User: What surface does this minibinder cover on its target, a T9SS type A sorting domain-containing protein from Flammeovirga?

Target: MLLKKIKRSKKKNTSQNKWMVYPTLVYDITKIHTPLPTDKFSICIKCINDKIIFESEGCGITDINMSKFDKGIYNIYIHYKGGQYYSRVLKR

Starting binder: SLYNALPELIAEASGGKKSVEDVKNAFKKLGVSKENVEYDEDRILKVFVDLGVKFVDSVDVLEKKGLVAEDMDPMDYMIEAAQNLQ

Advisor: It covers a strand surface where the target's hydrophobic Ile73 and Leu90 lie near its positively charged Arg88 and Arg92, plus the loop around Thr24. All structures and binding outcomes here are computed, not measured.

User: Is a binder with leucine 45 to phenylalanine, glycine 66 to proline and glutamate 70 to glutamine predicted to be stronger, weaker or unchanged?

Advisor: Much weaker, with no reliable placement. Binder Leu45 originally rests against target Ile73, while the other two only graze the target. Crowding or a stiffened loop could be responsible. The starting design remains the template, meaning the best so far.

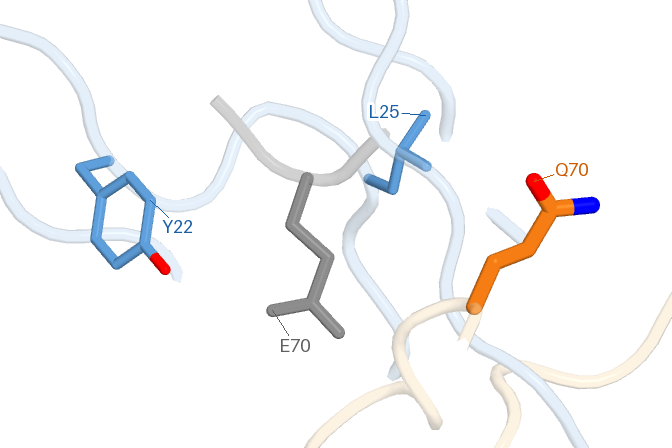
Glutamate 70 to glutamine on the earlier pose near target Tyr22 and Leu25, with the old side chain gray, the new orange and the target blue. Each close-up shows one of several predicted models, with close polar atoms joined by dashes; some don't hold up in repeat predictions, and the text doesn't count them.

User: Is glutamate 41 to leucine favourable?

Advisor: Unfavourable, by prediction, and the pose becomes uncertain. Leucine cannot keep the salt bridge to target Arg88, probably leaving that charge short of a partner.

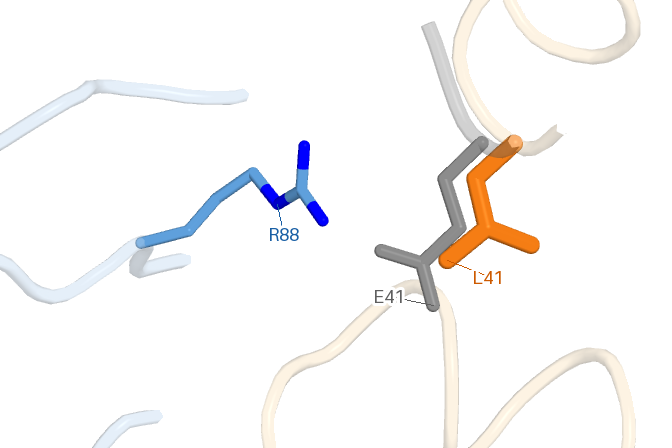
Glutamate 41 to leucine, with target Arg88.

User: Does phenylalanine 55 to tyrosine improve on the template?

Advisor: No, a large predicted step backward, without a dependable pose. The ring lies against target Ile73 and Leu90, a greasy patch that probably cannot accommodate an added hydroxyl.

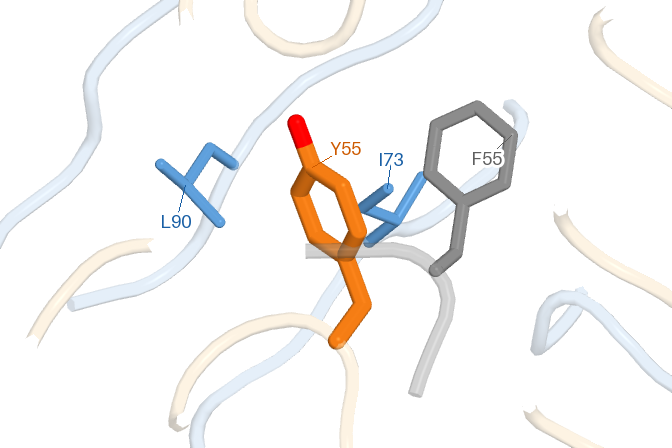
Phenylalanine 55 to tyrosine, with target Ile73 and Leu90.

User: How would you class proline 74 to valine, methionine 75 to isoleucine and glutamate 80 to phenylalanine?

Advisor: Much weaker in the model, with no settled pose. Binder Pro74 nestles against target Arg88, Val89 and Leu90, Met75 brushes Arg88, and Glu80 meets Ile6. Losing proline's compact ring is one possible cause.

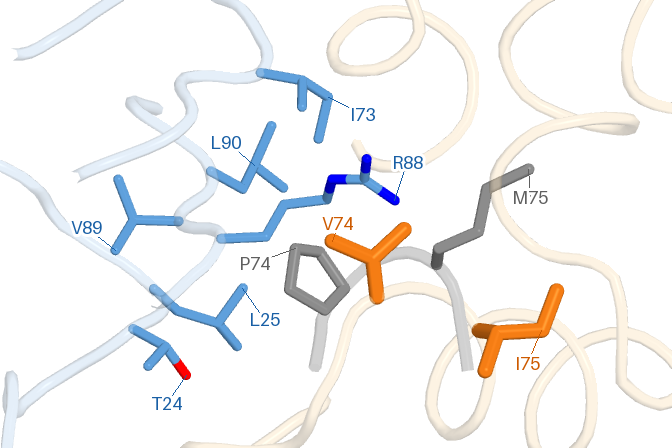
Proline 74 to valine and methionine 75 to isoleucine, near target Arg88, Val89 and Leu90.

User: Are phenylalanine 55 to tryptophan, leucine 67 to lysine and methionine 75 to tryptophan favourable?

Advisor: Strongly unfavourable, as predicted, and the placement is unclear. The tryptophans may overcrowd the surface around target Ile73 and Arg88, while the new lysine could repel target Lys4, which the leucine touches.

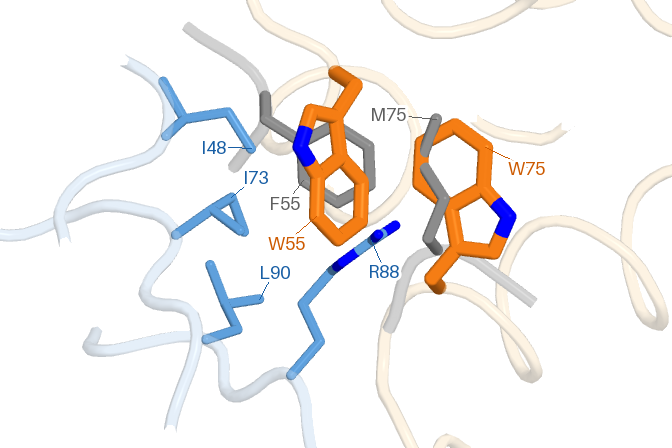
Phenylalanine 55 and methionine 75 to tryptophan, near target Ile73, Arg88 and Leu90.

User: Is glutamate 63 to leucine an improvement?

Advisor: No, a large computed setback, with no trustworthy pose. It removes a salt bridge to target Arg92, suggesting that charge pair matters.

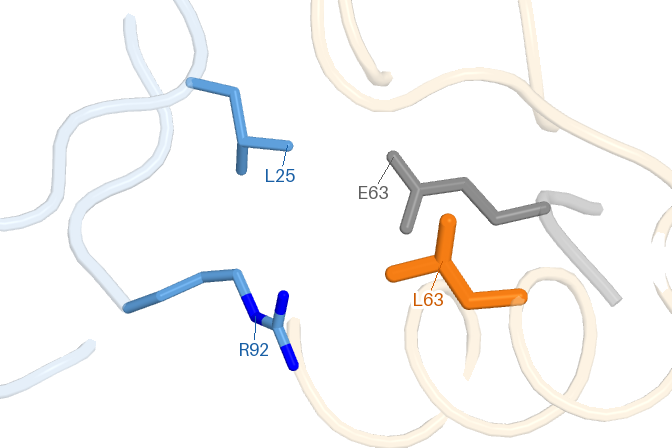
Glutamate 63 to leucine, with target Leu25 and Arg92.

User: Stronger, weaker or unchanged for methionine 78 to phenylalanine?

Advisor: Predicted stronger, so this candidate becomes the template. Neither side chain holds a steady target contact, but the pose shifts and binder Glu70 gains hydrogen bonds to target Tyr22 and Thr24. The ring may act indirectly, through the binder's own packing.

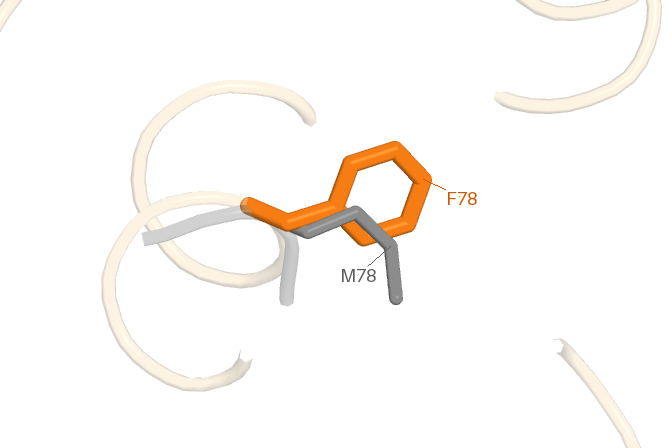
Methionine 78 to phenylalanine, with no target residue close enough to draw.

User: Do leucine 67 to glutamate, aspartate 71 to threonine and alanine 81 to lysine favour binding?

Advisor: They look strongly unfavourable in the prediction, which finds no firm pose. In the template, these positions touch target Lys5, Tyr22 and, lightly, Ile6, respectively. No single mutation can be blamed.

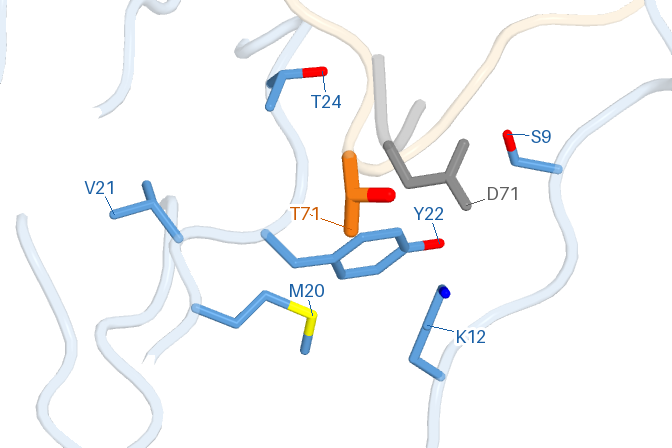
Aspartate 71 to threonine on the earlier pose, near target Tyr22 and Thr24.

User: Do proline 74 to alanine, alanine 81 to asparagine and glutamine 86 to glycine beat the template?

Advisor: No, they are predicted far worse, with uncertain docking. Only the proline has substantial contacts, with target Leu25 and Arg88 through Leu90, so alanine may leave that space underfilled.

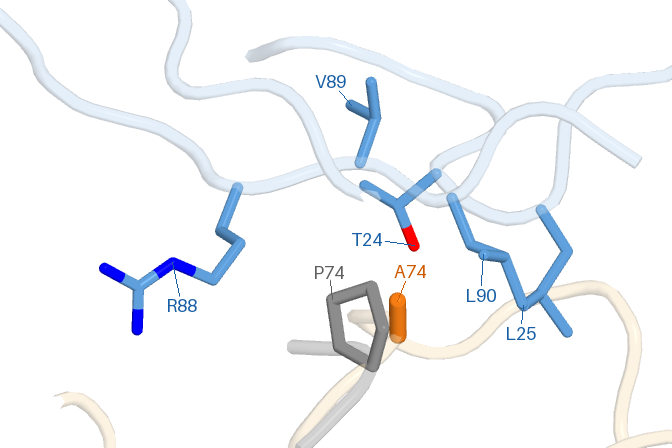
Proline 74 to alanine, near target Leu25, Arg88 and Leu90.

User: Which bin does glutamine 86 to histidine belong in?

Advisor: No predicted change, so the template stays. The binder's terminal residue has no lasting target contact either way, though binder Asp71 picks up target Lys10.

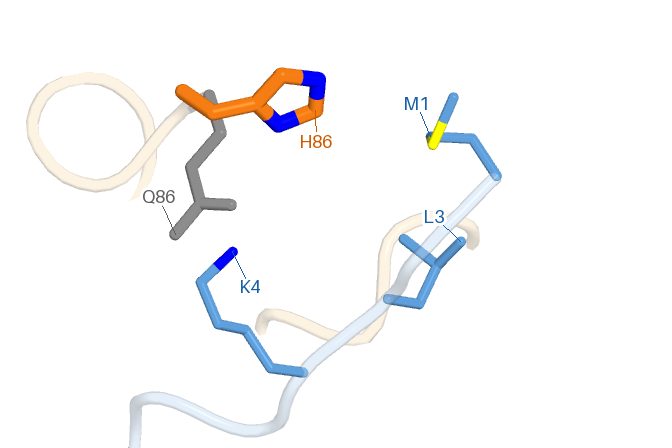
Glutamine 86 to histidine, near target Met1, Leu3 and Lys4.

User: Are valine 59 to tyrosine, glutamate 63 to glutamine and glutamate 80 to lysine favourable?

Advisor: Strongly unfavourable in the model, without a credible pose. Tyrosine may be too large against target Leu90, glutamine lacks the charge to pair with target Arg92, and lysine reverses the charge beside target Ile6.

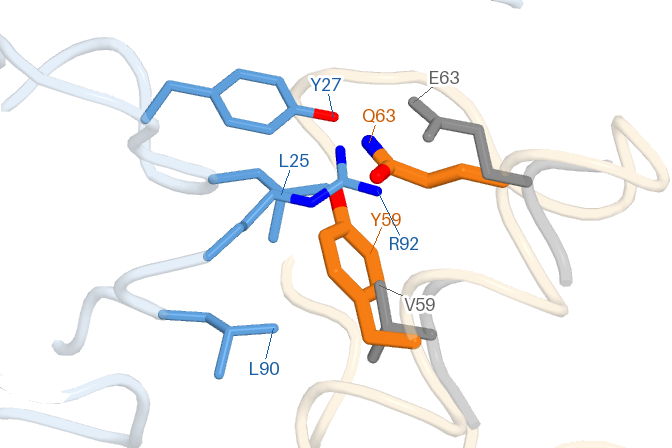
Valine 59 to tyrosine and glutamate 63 to glutamine on the earlier pose, near target Leu90 and Arg92.

User: Do leucine 6 to isoleucine, glutamate 41 to proline and asparagine 84 to arginine improve things?

Advisor: Yes, a predicted improvement, and all three carry forward. Position 41 gives up its salt bridge to target Arg88, but the pose shifts and binder Asp42 takes over, suggesting the pairing matters more than which residue supplies it. Binder Pro74 replaces Met75 against target Ile73. Positions 6 and 84 contribute little direct contact.

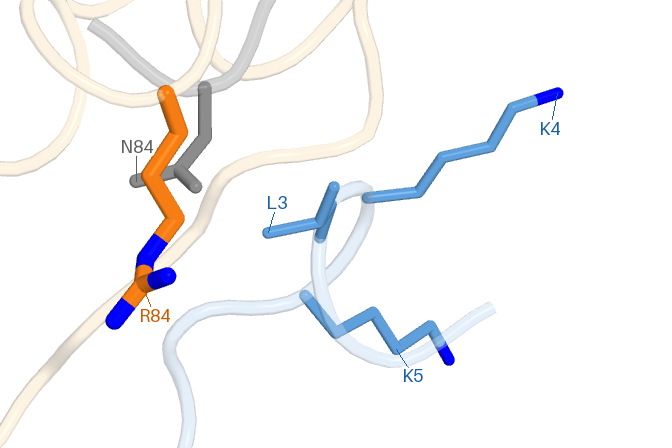
Asparagine 84 to arginine, near target Leu3, Lys4 and Lys5.

User: Stronger, weaker or unchanged for glutamate 70 to serine?

Advisor: Unchanged by prediction, and the template stays. Hydrogen bonds to target Thr24 give way to a glancing contact with Leu25 in a shifted pose, so they seem dispensable.

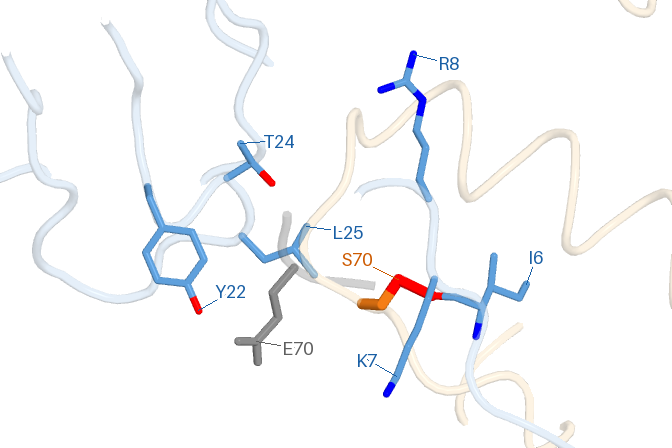
Glutamate 70 to serine, near target Tyr22, Thr24 and Leu25.

User: Are valine 68 to arginine, methionine 72 to tyrosine and proline 74 to leucine favourable?

Advisor: Strongly unfavourable, as computed, with no clear placement. Arginine could repel the target lysines that valine skims. Tyrosine might disturb position 72's backbone hydrogen bond to target Thr24, and leucine may fit proline's niche poorly.

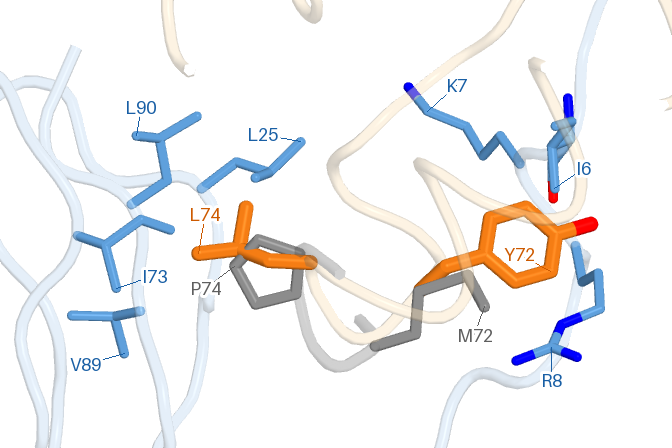
Proline 74 to leucine and methionine 72 to tyrosine on the earlier pose, near target Leu25, Ile73 and Leu90.

User: Do proline 7 to alanine, lysine 18 to tyrosine and valine 68 to glutamate improve on the template?

Advisor: Yes, a predicted improvement, making this the new template. None of the new side chains steadily touches the target, so the cause is unclear. As the pose shifts, binder Leu45 meets target Ile48, Met75 regains Ile73, and Asp71 hydrogen-bonds to Leu25's backbone. Binder Val56 leaves target Leu90 and Arg92.

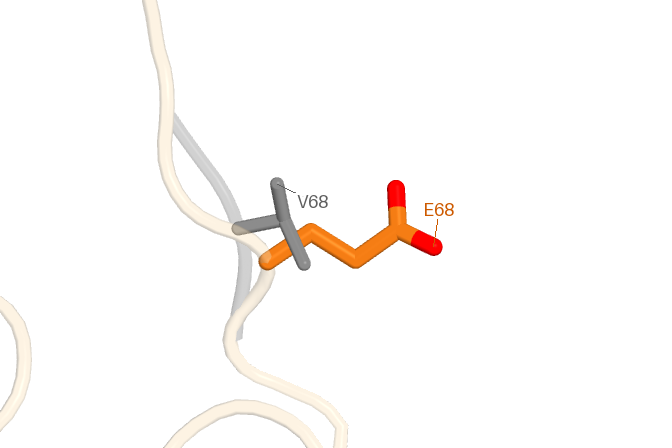
Valine 68 to glutamate, with the old binder laid onto the new pose and no target residue close enough to draw.

User: How would you class valine 49 to tryptophan, aspartate 71 to glutamine and proline 74 to phenylalanine?

Advisor: Predicted much weaker. Position 49 still touches target Ile48, but glutamine loses most of aspartate's hydrogen bonding to target Tyr22, Thr24 and Leu25. Phenylalanine trades target Ile73 for Thr24 and Leu25. Binder Leu45, Val59 and Asp73 also lose packing, suggesting the added bulk displaces the binder.

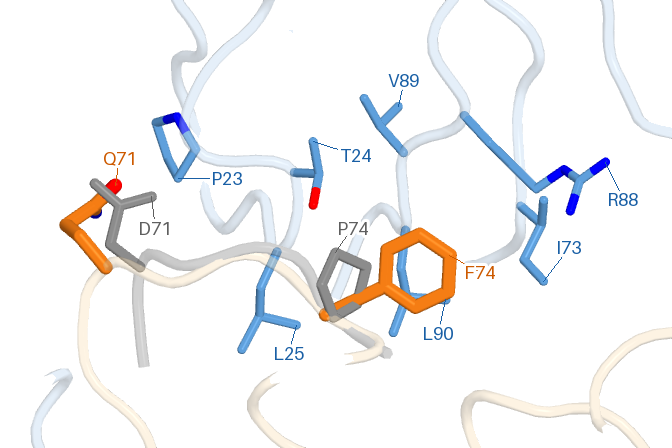
Proline 74 to phenylalanine and aspartate 71 to glutamine, with the old binder laid onto the new pose, near target Thr24, Leu25 and Ile73.

User: Are leucine 45 to glutamine, aspartate 76 to tyrosine and isoleucine 79 to leucine favourable?

Advisor: Unfavourable in the prediction, although positions 76 and 79 both gain contact with target Leu3. Glutamine still touches target Ile48, but a polar amide may suit that hydrophobic neighbour less well.

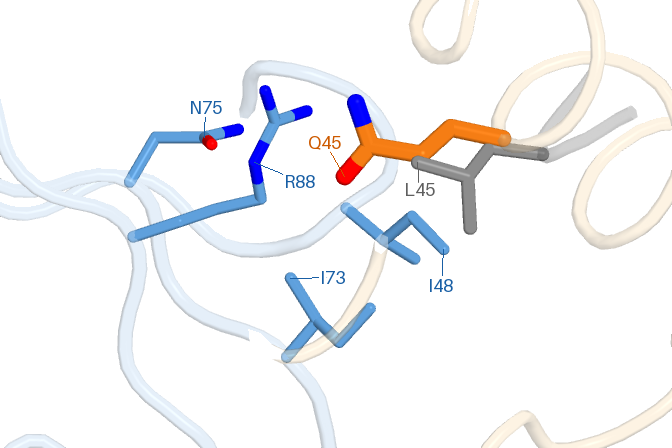
Leucine 45 to glutamine, near target Ile48 and Ile73.

User: Do glutamate 70 to tyrosine, aspartate 71 to glycine and proline 74 to alanine beat the template?

Advisor: No, a large predicted step backward, with an unresolved pose. Position 70 only skirts target Leu25, so the likelier causes are losing aspartate's hydrogen bonds and proline's snug fit.

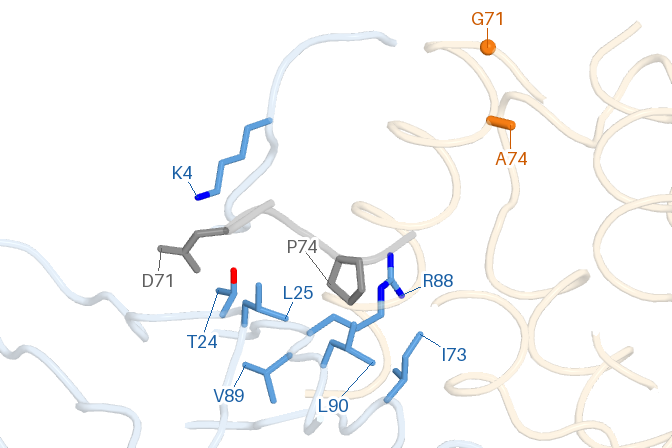
Proline 74 to alanine and aspartate 71 to glycine on the earlier pose, near target Thr24, Arg88 and Leu90.

User: Which design is best overall, and what does this target want?

Advisor: The template that adds Ala7, Tyr18 and Glu68 to Ile6, Pro41, Phe78 and Arg84 is predicted to bind far better than the start, with a confident interface.

Final binder: SLYNAIAELIAEASGGKYSVEDVKNAFKKLGVSKENVEYDPDRILKVFVDLGVKFVDSVDVLEKKGLEAEDMDPMDYFIEAAQRLQ

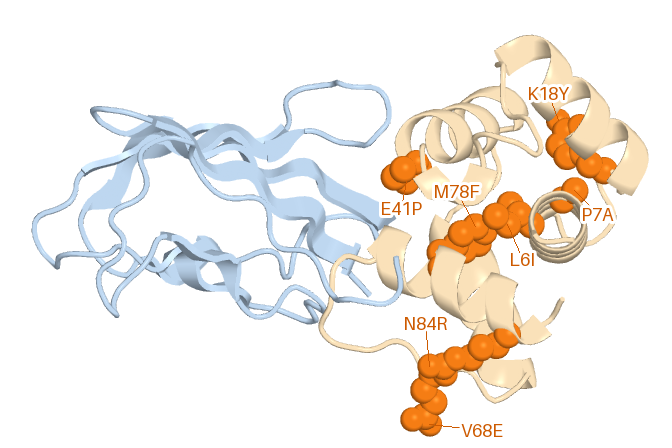
The final complex, target pale blue and binder pale orange, with side chains that differ from the start as orange spheres.

The predictions favour a closely fitted hydrophobic centre: binder Phe55, Val59, Pro74 and Met75 over target Ile73 and Leu90, with binder Leu45 and Val49 against target Ile48. Around it they favour acids: binder Asp42 and Asp73 for target Arg88, binder Asp60 and Glu63 for target Arg92, and binder Asp71 hydrogen-bonding along target Tyr22 to Leu25.

They disfavour larger or more polar rings at binder position 55 and losing the charge at 63. Every candidate replacing binder Asp71 or Pro74 also fares much worse, though always alongside other mutations. The predicted gains come with changes outside the main contacts that leave these anchors in place.